Reading antibody swaps against a CPCC domain protein

The target is a cysteine-rich CPCC domain-containing protein from Bacillota, possibly a single domain of it, with this sequence: MGYRCLCCGYLTLPVPDREAIGYICPVCFWENDVFLKKYTHKSACNRSLTLQEGEKNFIKFGACQERLVQYVREPKEEEIPPYYS

The binder is an antibody Fv whose heavy and light chains start as: VH: DVQLQESGPSLVKPSQTLSLTCSVTGDIRQIKVWSWIRKFPGNRLEYMGYVRDSGYTFYNPSLKSRISITRDTSKNQYYLDLNSVTTEDTATYYCANGNLTYWGQGTLVTVSA VL: DIVLTQSPATLSVTPGNSVSLSCRASQSIDDRLHWYQQKSHESPRLLIKYASELQSGIPSRFSGSGSGTDFTLSINSVETEDFGMYFCQQSYEELLTFGGGTKLEIK

Predicted complex (target, then binder):
Amino acid sequence: MGYRCLCCGYLTLPVPDREAIGYICPVCFWENDVFLKKYTHKSACNRSLTLQEGEKNFIKFGACQERLVQYVREPKEEEIPPYYS
Amino acid sequence: DVQLQESGPSLVKPSQTLSLTCSVTGDIRQIKVWSWIRKFPGNRLEYMGYVRDSGYTFYNPSLKSRISITRDTSKNQYYLDLNSVTTEDTATYYCANGNLTYWGQGTLVTVSA
Amino acid sequence: DIVLTQSPATLSVTPGNSVSLSCRASQSIDDRLHWYQQKSHESPRLLIKYASELQSGIPSRFSGSGSGTDFTLSINSVETEDFGMYFCQQSYEELLTFGGGTKLEIK
Repeated sequence: MGYRCLCCGYLTLPVPDREAIGYICPVCFWENDVFLKKYTHKSACNRSLTLQEGEKNFIKFGACQERLVQYVREPKEEEIPPYYS
Repeated sequence: DVQLQESGPSLVKPSQTLSLTCSVTGDIRQIKVWSWIRKFPGNRLEYMGYVRDSGYTFYNPSLKSRISITRDTSKNQYYLDLNSVTTEDTATYYCANGNLTYWGQGTLVTVSA
Repeated sequence: DIVLTQSPATLSVTPGNSVSLSCRASQSIDDRLHWYQQKSHESPRLLIKYASELQSGIPSRFSGSGSGTDFTLSINSVETEDFGMYFCQQSYEELLTFGGGTKLEIK
């Protein structure tokens, strides 16, 4: 049972996002930032990307940052929300 | 369970560097952020900053020119270096996780000539 | 910096009575307010997280309320083991800050 990563939407967090301080999503490599207030606010621990930019990068490259593509993995079956297929 | 233990000198001379180690044991799989906090005489608590397992650091701006927080993931140890100390840096120093749910026992460091 | 102002500075109470401790933030911090107890020669102990969520293992006589700028820690029927310092702490910004504390002492 996992909780939704705010960047890629897969259920990769071991606890709810507000408690998952510093956790890195293995599917998109977004580092969870509990201090973000809005989708469009910059995240210092993610090289000043916003969640909006991270999501767009994931769709385009397969990771929240292009430089991180080699480190990600595909989501596991249990990490895929019902609405993603 | 997670256990944290501070270690280092209890007495440091002014102008020297205060160096402390936090040794961590137990199930740390969900803990990705490591913090240092200090408590001054008179019960004032000050958050000093953190290091993430990713290497990202955040420092209290009041300490930014003097502080360094680092980690050695192979040893499960986290370090605090505070340069150019004065008697105003006398405090009890704690290490803690990012959510401040686990705290070490604290170590009193006195800065005195 | 987000300043947390705790009041009163000292609160004297007879065991068995109930008390409320105040924490006021210099700006809205939503529910990102946490309460700690610290007894002499001990590390801080988390009591309440996110304004009102009781931490596992903490007695139910402790409760928290509030949001935005005004927060309250309540202790129903104070016990002798409850005397000590109480701090509020905010996690709204990366620079975590603490209140100045309330000393709970026996009357």

The site on the target comprises helical Arg18 and Glu19, strand residues Gly22, Tyr23, Ile24 and Glu31, and loop residues Pro14, Ile21, Val34, Phe35, Lys37, Ala44 and Cys45. Binder residues are marked heavy or light and numbered sequentially along each chain, not by an antibody scheme.

Every structure and binding effect here is a computed estimate, presumably sensible but never measured. Each mutant is built from and compared with the template, the best design so far.

1. Light Ser91 in CDR-L3 only grazes target Phe35. What is S91N likely to do to binding? It is predicted to enhance it, and the mutant becomes the template. The asparagine also just grazes Phe35, but light Arg32 gains a hydrogen bond to the backbone of target Val34, while coming near the like-charged target Lys37. The benefit may therefore be indirect, through the placement of that arginine.

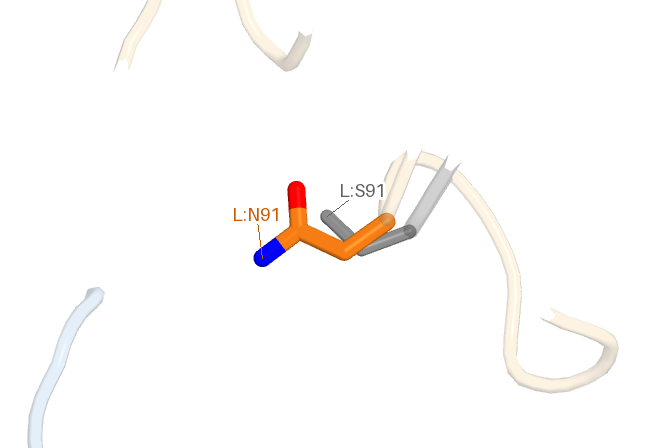
Light S91N is shown with no target residue near enough to draw; in close-ups the old side chain is gray, the new one orange and target residues blue. In every panel, a dashed line is a polar contact in that particular model; the description keeps to bonds found in a majority of the models.

2. Heavy Tyr56 in CDR-H2 rests against target Ala44 and Cys45. Can Y56S be regarded as beneficial for engaging the target? No, it is predicted to be detrimental. Serine makes no lasting contact, heavy Arg52 loses its hold on target Gly22 and the Asn32 backbone, and heavy Ser54 loses its hydrogen bond to target Glu31. The ring probably both covers the target loop and steadies its own neighbors.

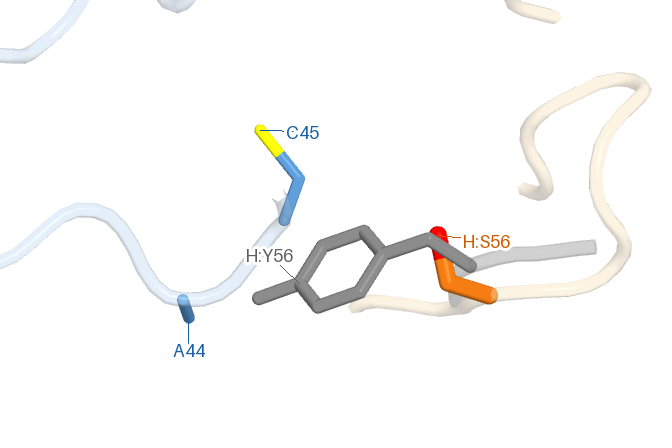
Heavy Y56S is shown beside target Ala44 and Cys45.

3. Light Glu53 in CDR-L2 lies near target Glu19, another negative charge. If E53Y were adopted, would it be worth keeping? No, predicted binding declines sharply. The mutant cannot be placed reliably on the target, so no contacts explain the loss. Removing an apparent repulsion is evidently no guarantee of a gain.

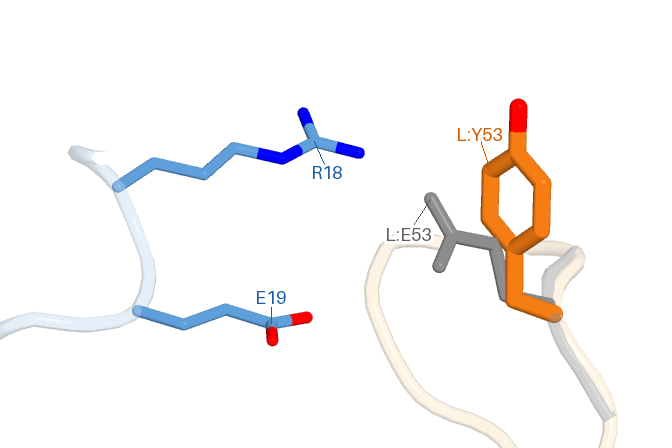
Light E53Y is overlaid on the template's pose, with target Arg18 and Glu19.

4. Light Tyr50 in CDR-L2 lies against target Arg18 and Glu19 and hydrogen-bonds to the Arg18 backbone. What is Y50E likely to do to binding? It is expected to diminish it greatly. Glutamate forms a salt bridge with Arg18 but gives up the packing and the backbone bond. A charge pair seems a poor substitute for the ring's fit, especially with acidic Glu19 nearby.

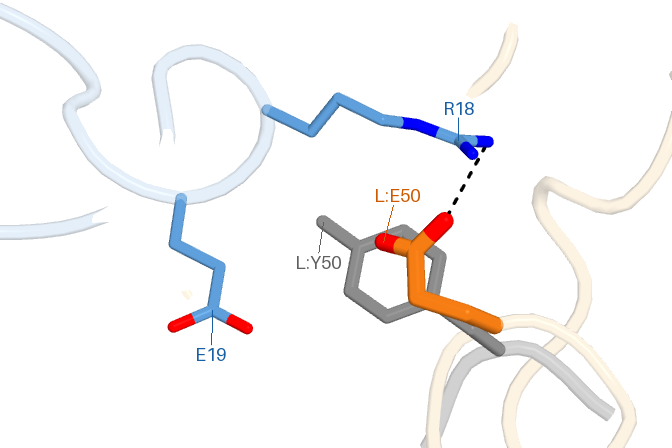
Light Y50E is shown with target Arg18 and Glu19.

5. Heavy Asp53 in CDR-H2 has no stable contact with the target. Can D53Q be counted as helpful? Yes, it is computed to be beneficial, and the swap enters the template. Glutamine makes no stable contact in this mutant either, so contacts do not explain the gain. One possibility is that shedding a negative charge suits a loop facing target Glu31.

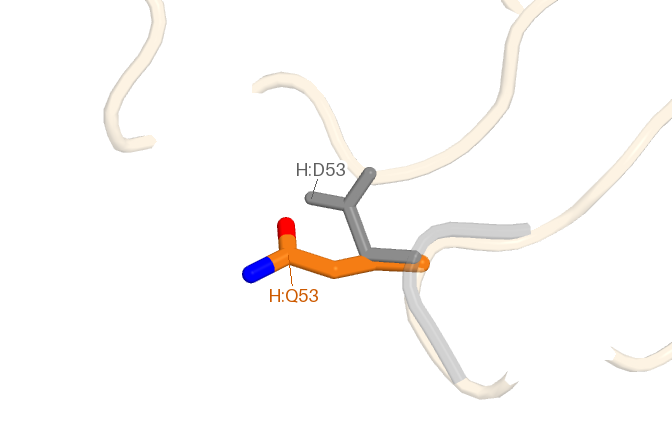
Heavy D53Q is shown with no target residue close enough to draw.

6. Heavy Tyr56 covers target Ala44 and Cys45, while light Tyr92 in CDR-L3 leans on target Lys37 and bonds to it through its own backbone. Would heavy Y56Q with light Y92F be worth keeping? No, modelled binding declines. Phenylalanine preserves the Lys37 contacts, but glutamine reaches only Cys45, and heavy Arg52 slips off target Gly22. That casts suspicion on the heavy swap, although neither is tested alone.

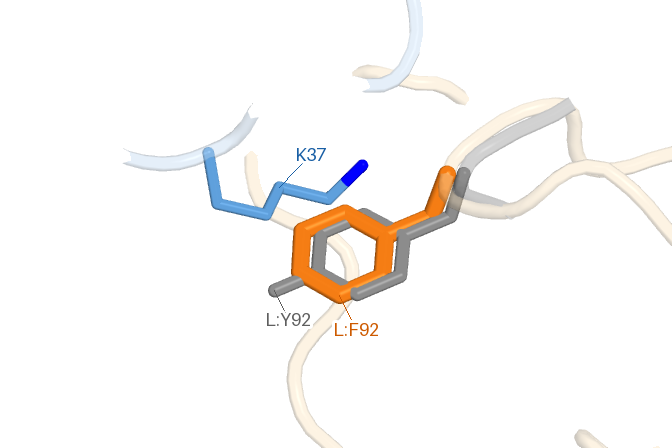
Light Y92F is shown beside target Lys37.

7. The template still has heavy Tyr56 against target Ala44 and Cys45. What is Y56L likely to do to binding? The prediction is that it weakens it. Leucine touches both residues, yet heavy Arg52 leaves target Gly22 and heavy Ser54 no longer bonds to target Glu31. Hydrophobic contact alone appears insufficient, perhaps because the tyrosine's shape helps organize CDR-H2.

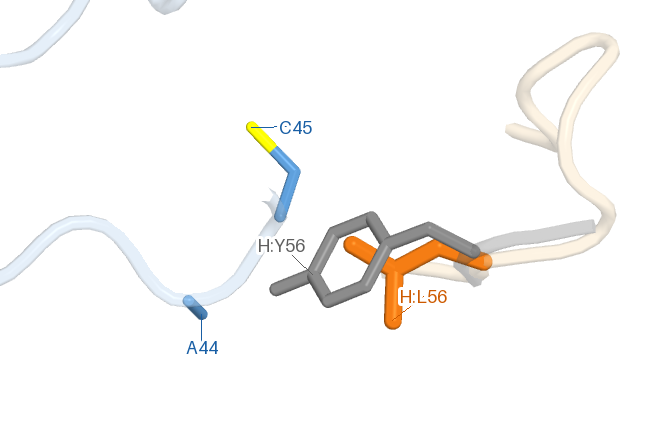
Heavy Y56L is shown with target Ala44 and Cys45.

8. Heavy Y56T puts a small, branched side chain where the ring meets target Ala44 and Cys45. Can it be regarded as beneficial? No, it is predicted to be detrimental. Threonine keeps only the Cys45 contact, and heavy Arg52 again loses target Gly22. That loss accompanies every replacement of this tyrosine, which supports a bracing role for the ring.

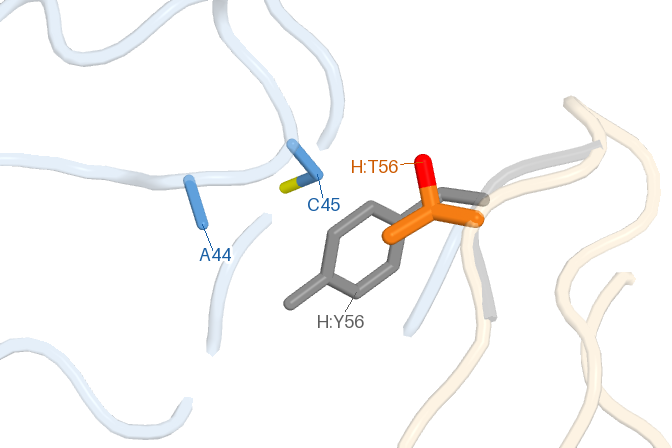
Heavy Y56T is shown next to target Ala44 and Cys45.

9. Heavy Arg52 in CDR-H2 forms a salt bridge with target Glu31, bonds to the Asn32 backbone and touches Gly22 and Cys45. Light Leu96 in CDR-L3 sits against target Phe35. If heavy R52N and light L96W were adopted, would they be worth keeping? No, predicted binding falls steeply. No trustworthy bound arrangement emerges. Asparagine may serve Glu31 poorly, or tryptophan may crowd Phe35, but the effects cannot be separated.

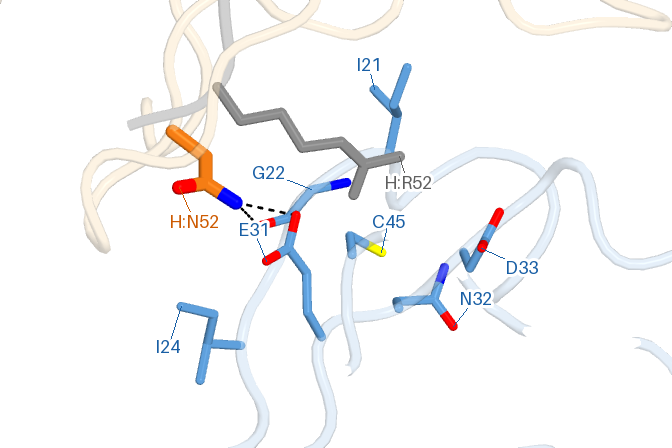
Heavy R52N is shown among target Ile21, Gly22, Ile24, Glu31, Asn32, Asp33 and Cys45.

10. Heavy Asn99 in CDR-H3 hydrogen-bonds to the backbone of target Glu19, and light Glu93 in CDR-L3 brushes target Phe35. What are heavy N99R and light E93M likely to do to binding? They are expected to diminish it greatly. Arginine trades the backbone bond for packing and a salt bridge with Glu19, while methionine only brushes Phe35. The short asparagine may fit better than a long charged side chain, though the light swap could share the blame.

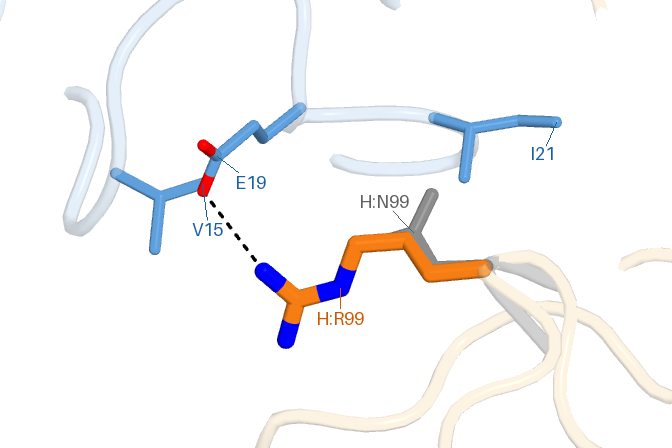
Heavy N99R is shown with target Val15, Glu19 and Ile21.

11. Heavy Arg52 pairs with target Glu31 and contacts Gly22, Asn32 and Cys45, while light Tyr92 holds target Lys37. Can heavy R52S with light Y92W be regarded as beneficial? Yes, predicted binding improves, and both swaps join the template. Serine simply hydrogen-bonds to Glu31, and tryptophan keeps the backbone bond and packing with Lys37. A small donor may let CDR-H2 settle more comfortably, or the broader ring may cover the lysine better; neither swap can be credited alone.

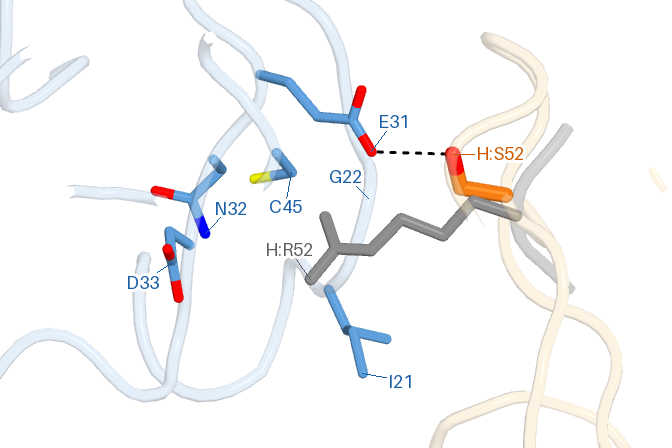
Heavy R52S is shown among target Ile21, Gly22, Glu31, Asn32, Asp33 and Cys45.

12. In this template heavy Gln53 rests on target Ile24, and light Glu93 skims target Phe35. Would heavy Q53A with light E93T be worth keeping? Not especially; computed binding barely changes, and the template stands. Alanine loses the Ile24 contact, and threonine skims Phe35 as before. Neither side chain seems to contribute much, unless their effects cancel.

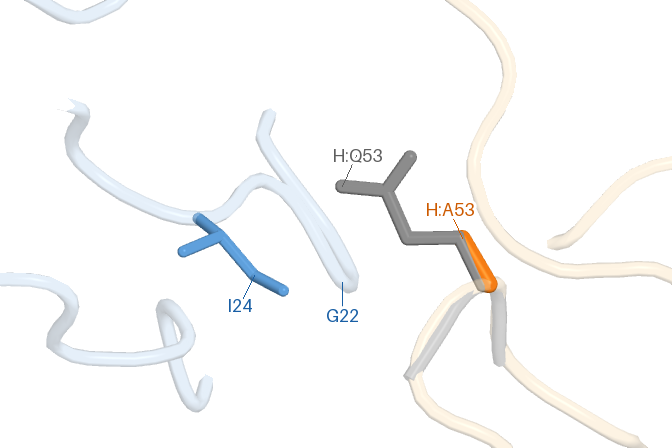
Heavy Q53A is shown with target Gly22 and Ile24.

13. Light Glu94 in CDR-L3 lies against target Phe35. What is E94F likely to do to binding? It is predicted to diminish it. Phenylalanine also lies against Phe35, so the contacts leave the loss unexplained. Pairing two rings sounds attractive, but this position may prefer a flexible or polar side chain.

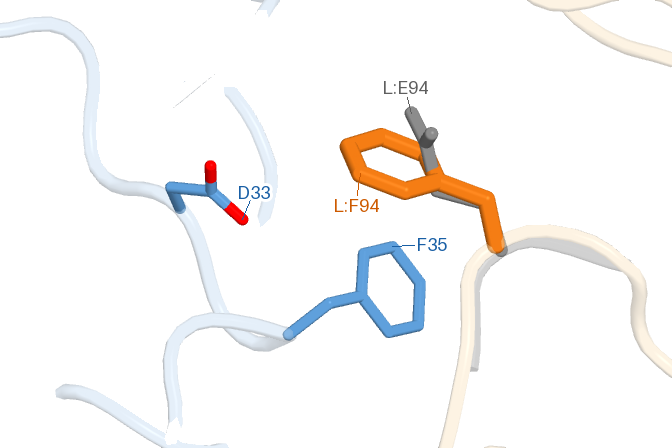
Light E94F is shown with target Asp33 and Phe35.

14. Heavy Q53Y puts a ring in place of the glutamine that touches target Ile24. Can it be considered beneficial? No, it is predicted to be inconsequential, and glutamine stays. Tyrosine finds no lasting contact. Together with the alanine mutant, this suggests that the earlier gain here owes more to removing aspartate than to reaching Ile24.

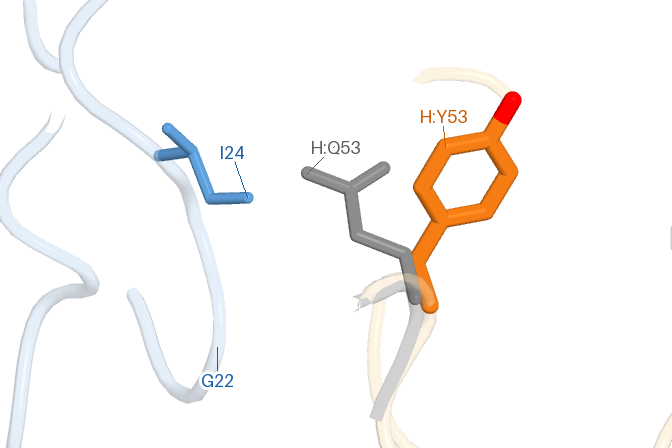
Heavy Q53Y is shown beside target Gly22 and Ile24.

15. Heavy Tyr50 in CDR-H2 makes only glancing contact with target Phe35. If Y50F were adopted, would it be worth keeping? Not especially; modelled binding is about the same, so the template is retained. The glancing contact disappears with the hydroxyl, which suggests that neither matters much.

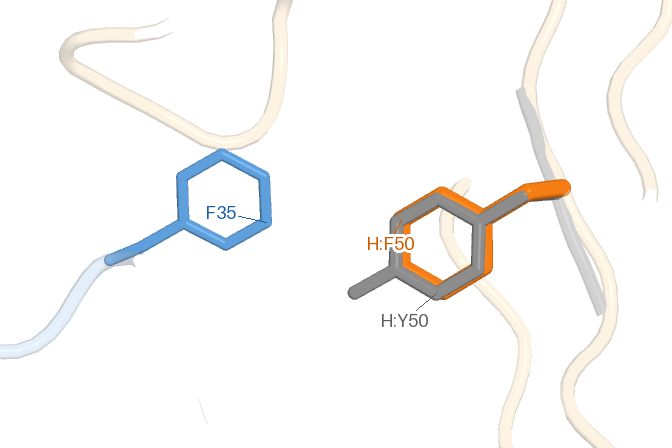
Heavy Y50F is shown with target Phe35.

16. Heavy Ser54 in CDR-H2 hydrogen-bonds to target Glu31, and heavy Gly98 in CDR-H3 just reaches target Ile21. What are S54A and G98A together likely to do to binding? They are predicted to weaken it severely. Heavy Ala54 merely grazes target Ile24 and Glu31, while heavy Ala98 presses against Ile21. Losing the hydroxyl's bond is a plausible cause, but the added methyl at heavy 98 could also crowd or strain its loop.

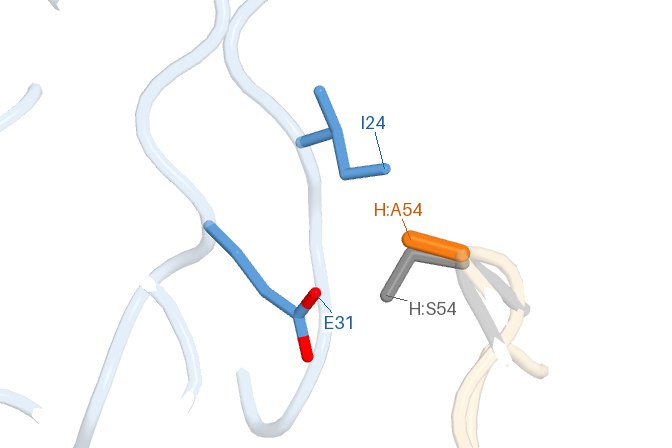
Heavy S54A is shown with target Ile24 and Glu31.

17. Light Tyr50 bonds to the backbone of target Arg18 and covers Arg18 and Glu19, while light Glu94 meets target Phe35. Can light Y50K with E94F be regarded as beneficial? No, the pair is computed to be highly detrimental. The mutant has no dependable pose from which to read contacts. E94F is already unfavorable alone, and the larger loss here fits a need for tyrosine at light 50 that neither charge meets.

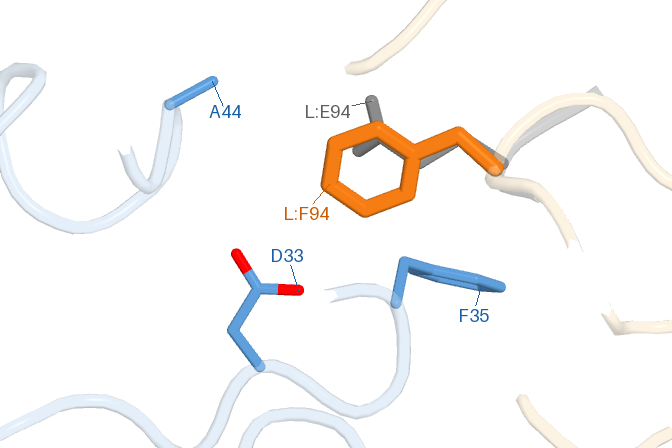
Light E94F is overlaid on the template's pose, with target Asp33, Phe35 and Ala44.

The best design is mutant 11, which carries heavy R52S and D53Q with light S91N and Y92W. It is predicted to bind far better than the starting Fv, with a confidently modelled interface, and its sequence is: VH: DVQLQESGPSLVKPSQTLSLTCSVTGDIRQIKVWSWIRKFPGNRLEYMGYVSQSGYTFYNPSLKSRISITRDTSKNQYYLDLNSVTTEDTATYYCANGNLTYWGQGTLVTVSA VL: DIVLTQSPATLSVTPGNSVSLSCRASQSIDDRLHWYQQKSHESPRLLIKYASELQSGIPSRFSGSGSGTDFTLSINSVETEDFGMYFCQQNWEELLTFGGGTKLEIK

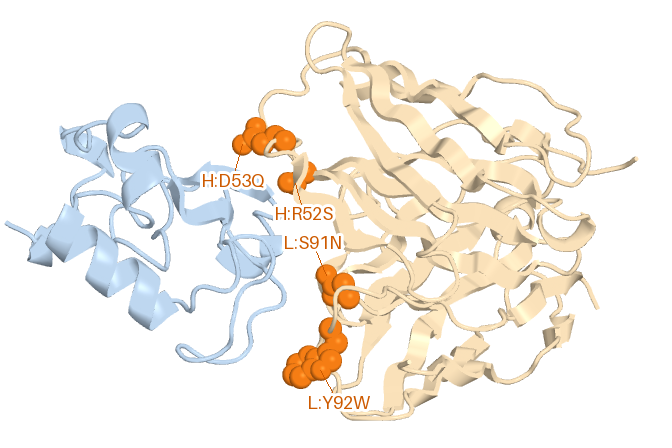
The whole final complex is shown with the target pale blue, the binder pale orange and the side chains that differ from the start as orange spheres.

The predictions favor tyrosine at two positions: light 50, against target Arg18 and Glu19, and heavy 56, against target Ala44 and Cys45. Around the first, light Asp31 and Lys49 supply opposite charges to Arg18 and Glu19, and heavy Asn99 bonds to the Glu19 backbone. Target Glu31 is well served by small hydrogen-bond donors, the serines at heavy 52 and 54, although both positions are tested only in paired swaps. Between them, heavy 53 accepts neutral side chains of quite different sizes.

On the target's Val34 to Lys37 loop, the favored arrangement has light Trp92 on Lys37, light Glu94 and Leu96 on Phe35, and light Asn91 apparently helping light Arg32 reach the Val34 backbone. Heavy Gln30, Lys32 and Val33 cover target Pro14 and Ile21 to Tyr23, but their preferences are untested.

The predictions argue against trading either key tyrosine for a nonaromatic residue, putting tyrosine at light 53 or phenylalanine at light 94, and restoring aspartate at heavy 53. Paired swaps also suggest caution about extra bulk at light 96 and heavy 98 and 99. At this site, they favor keeping close packing and backbone hydrogen bonds over exchanging them for a new salt bridge.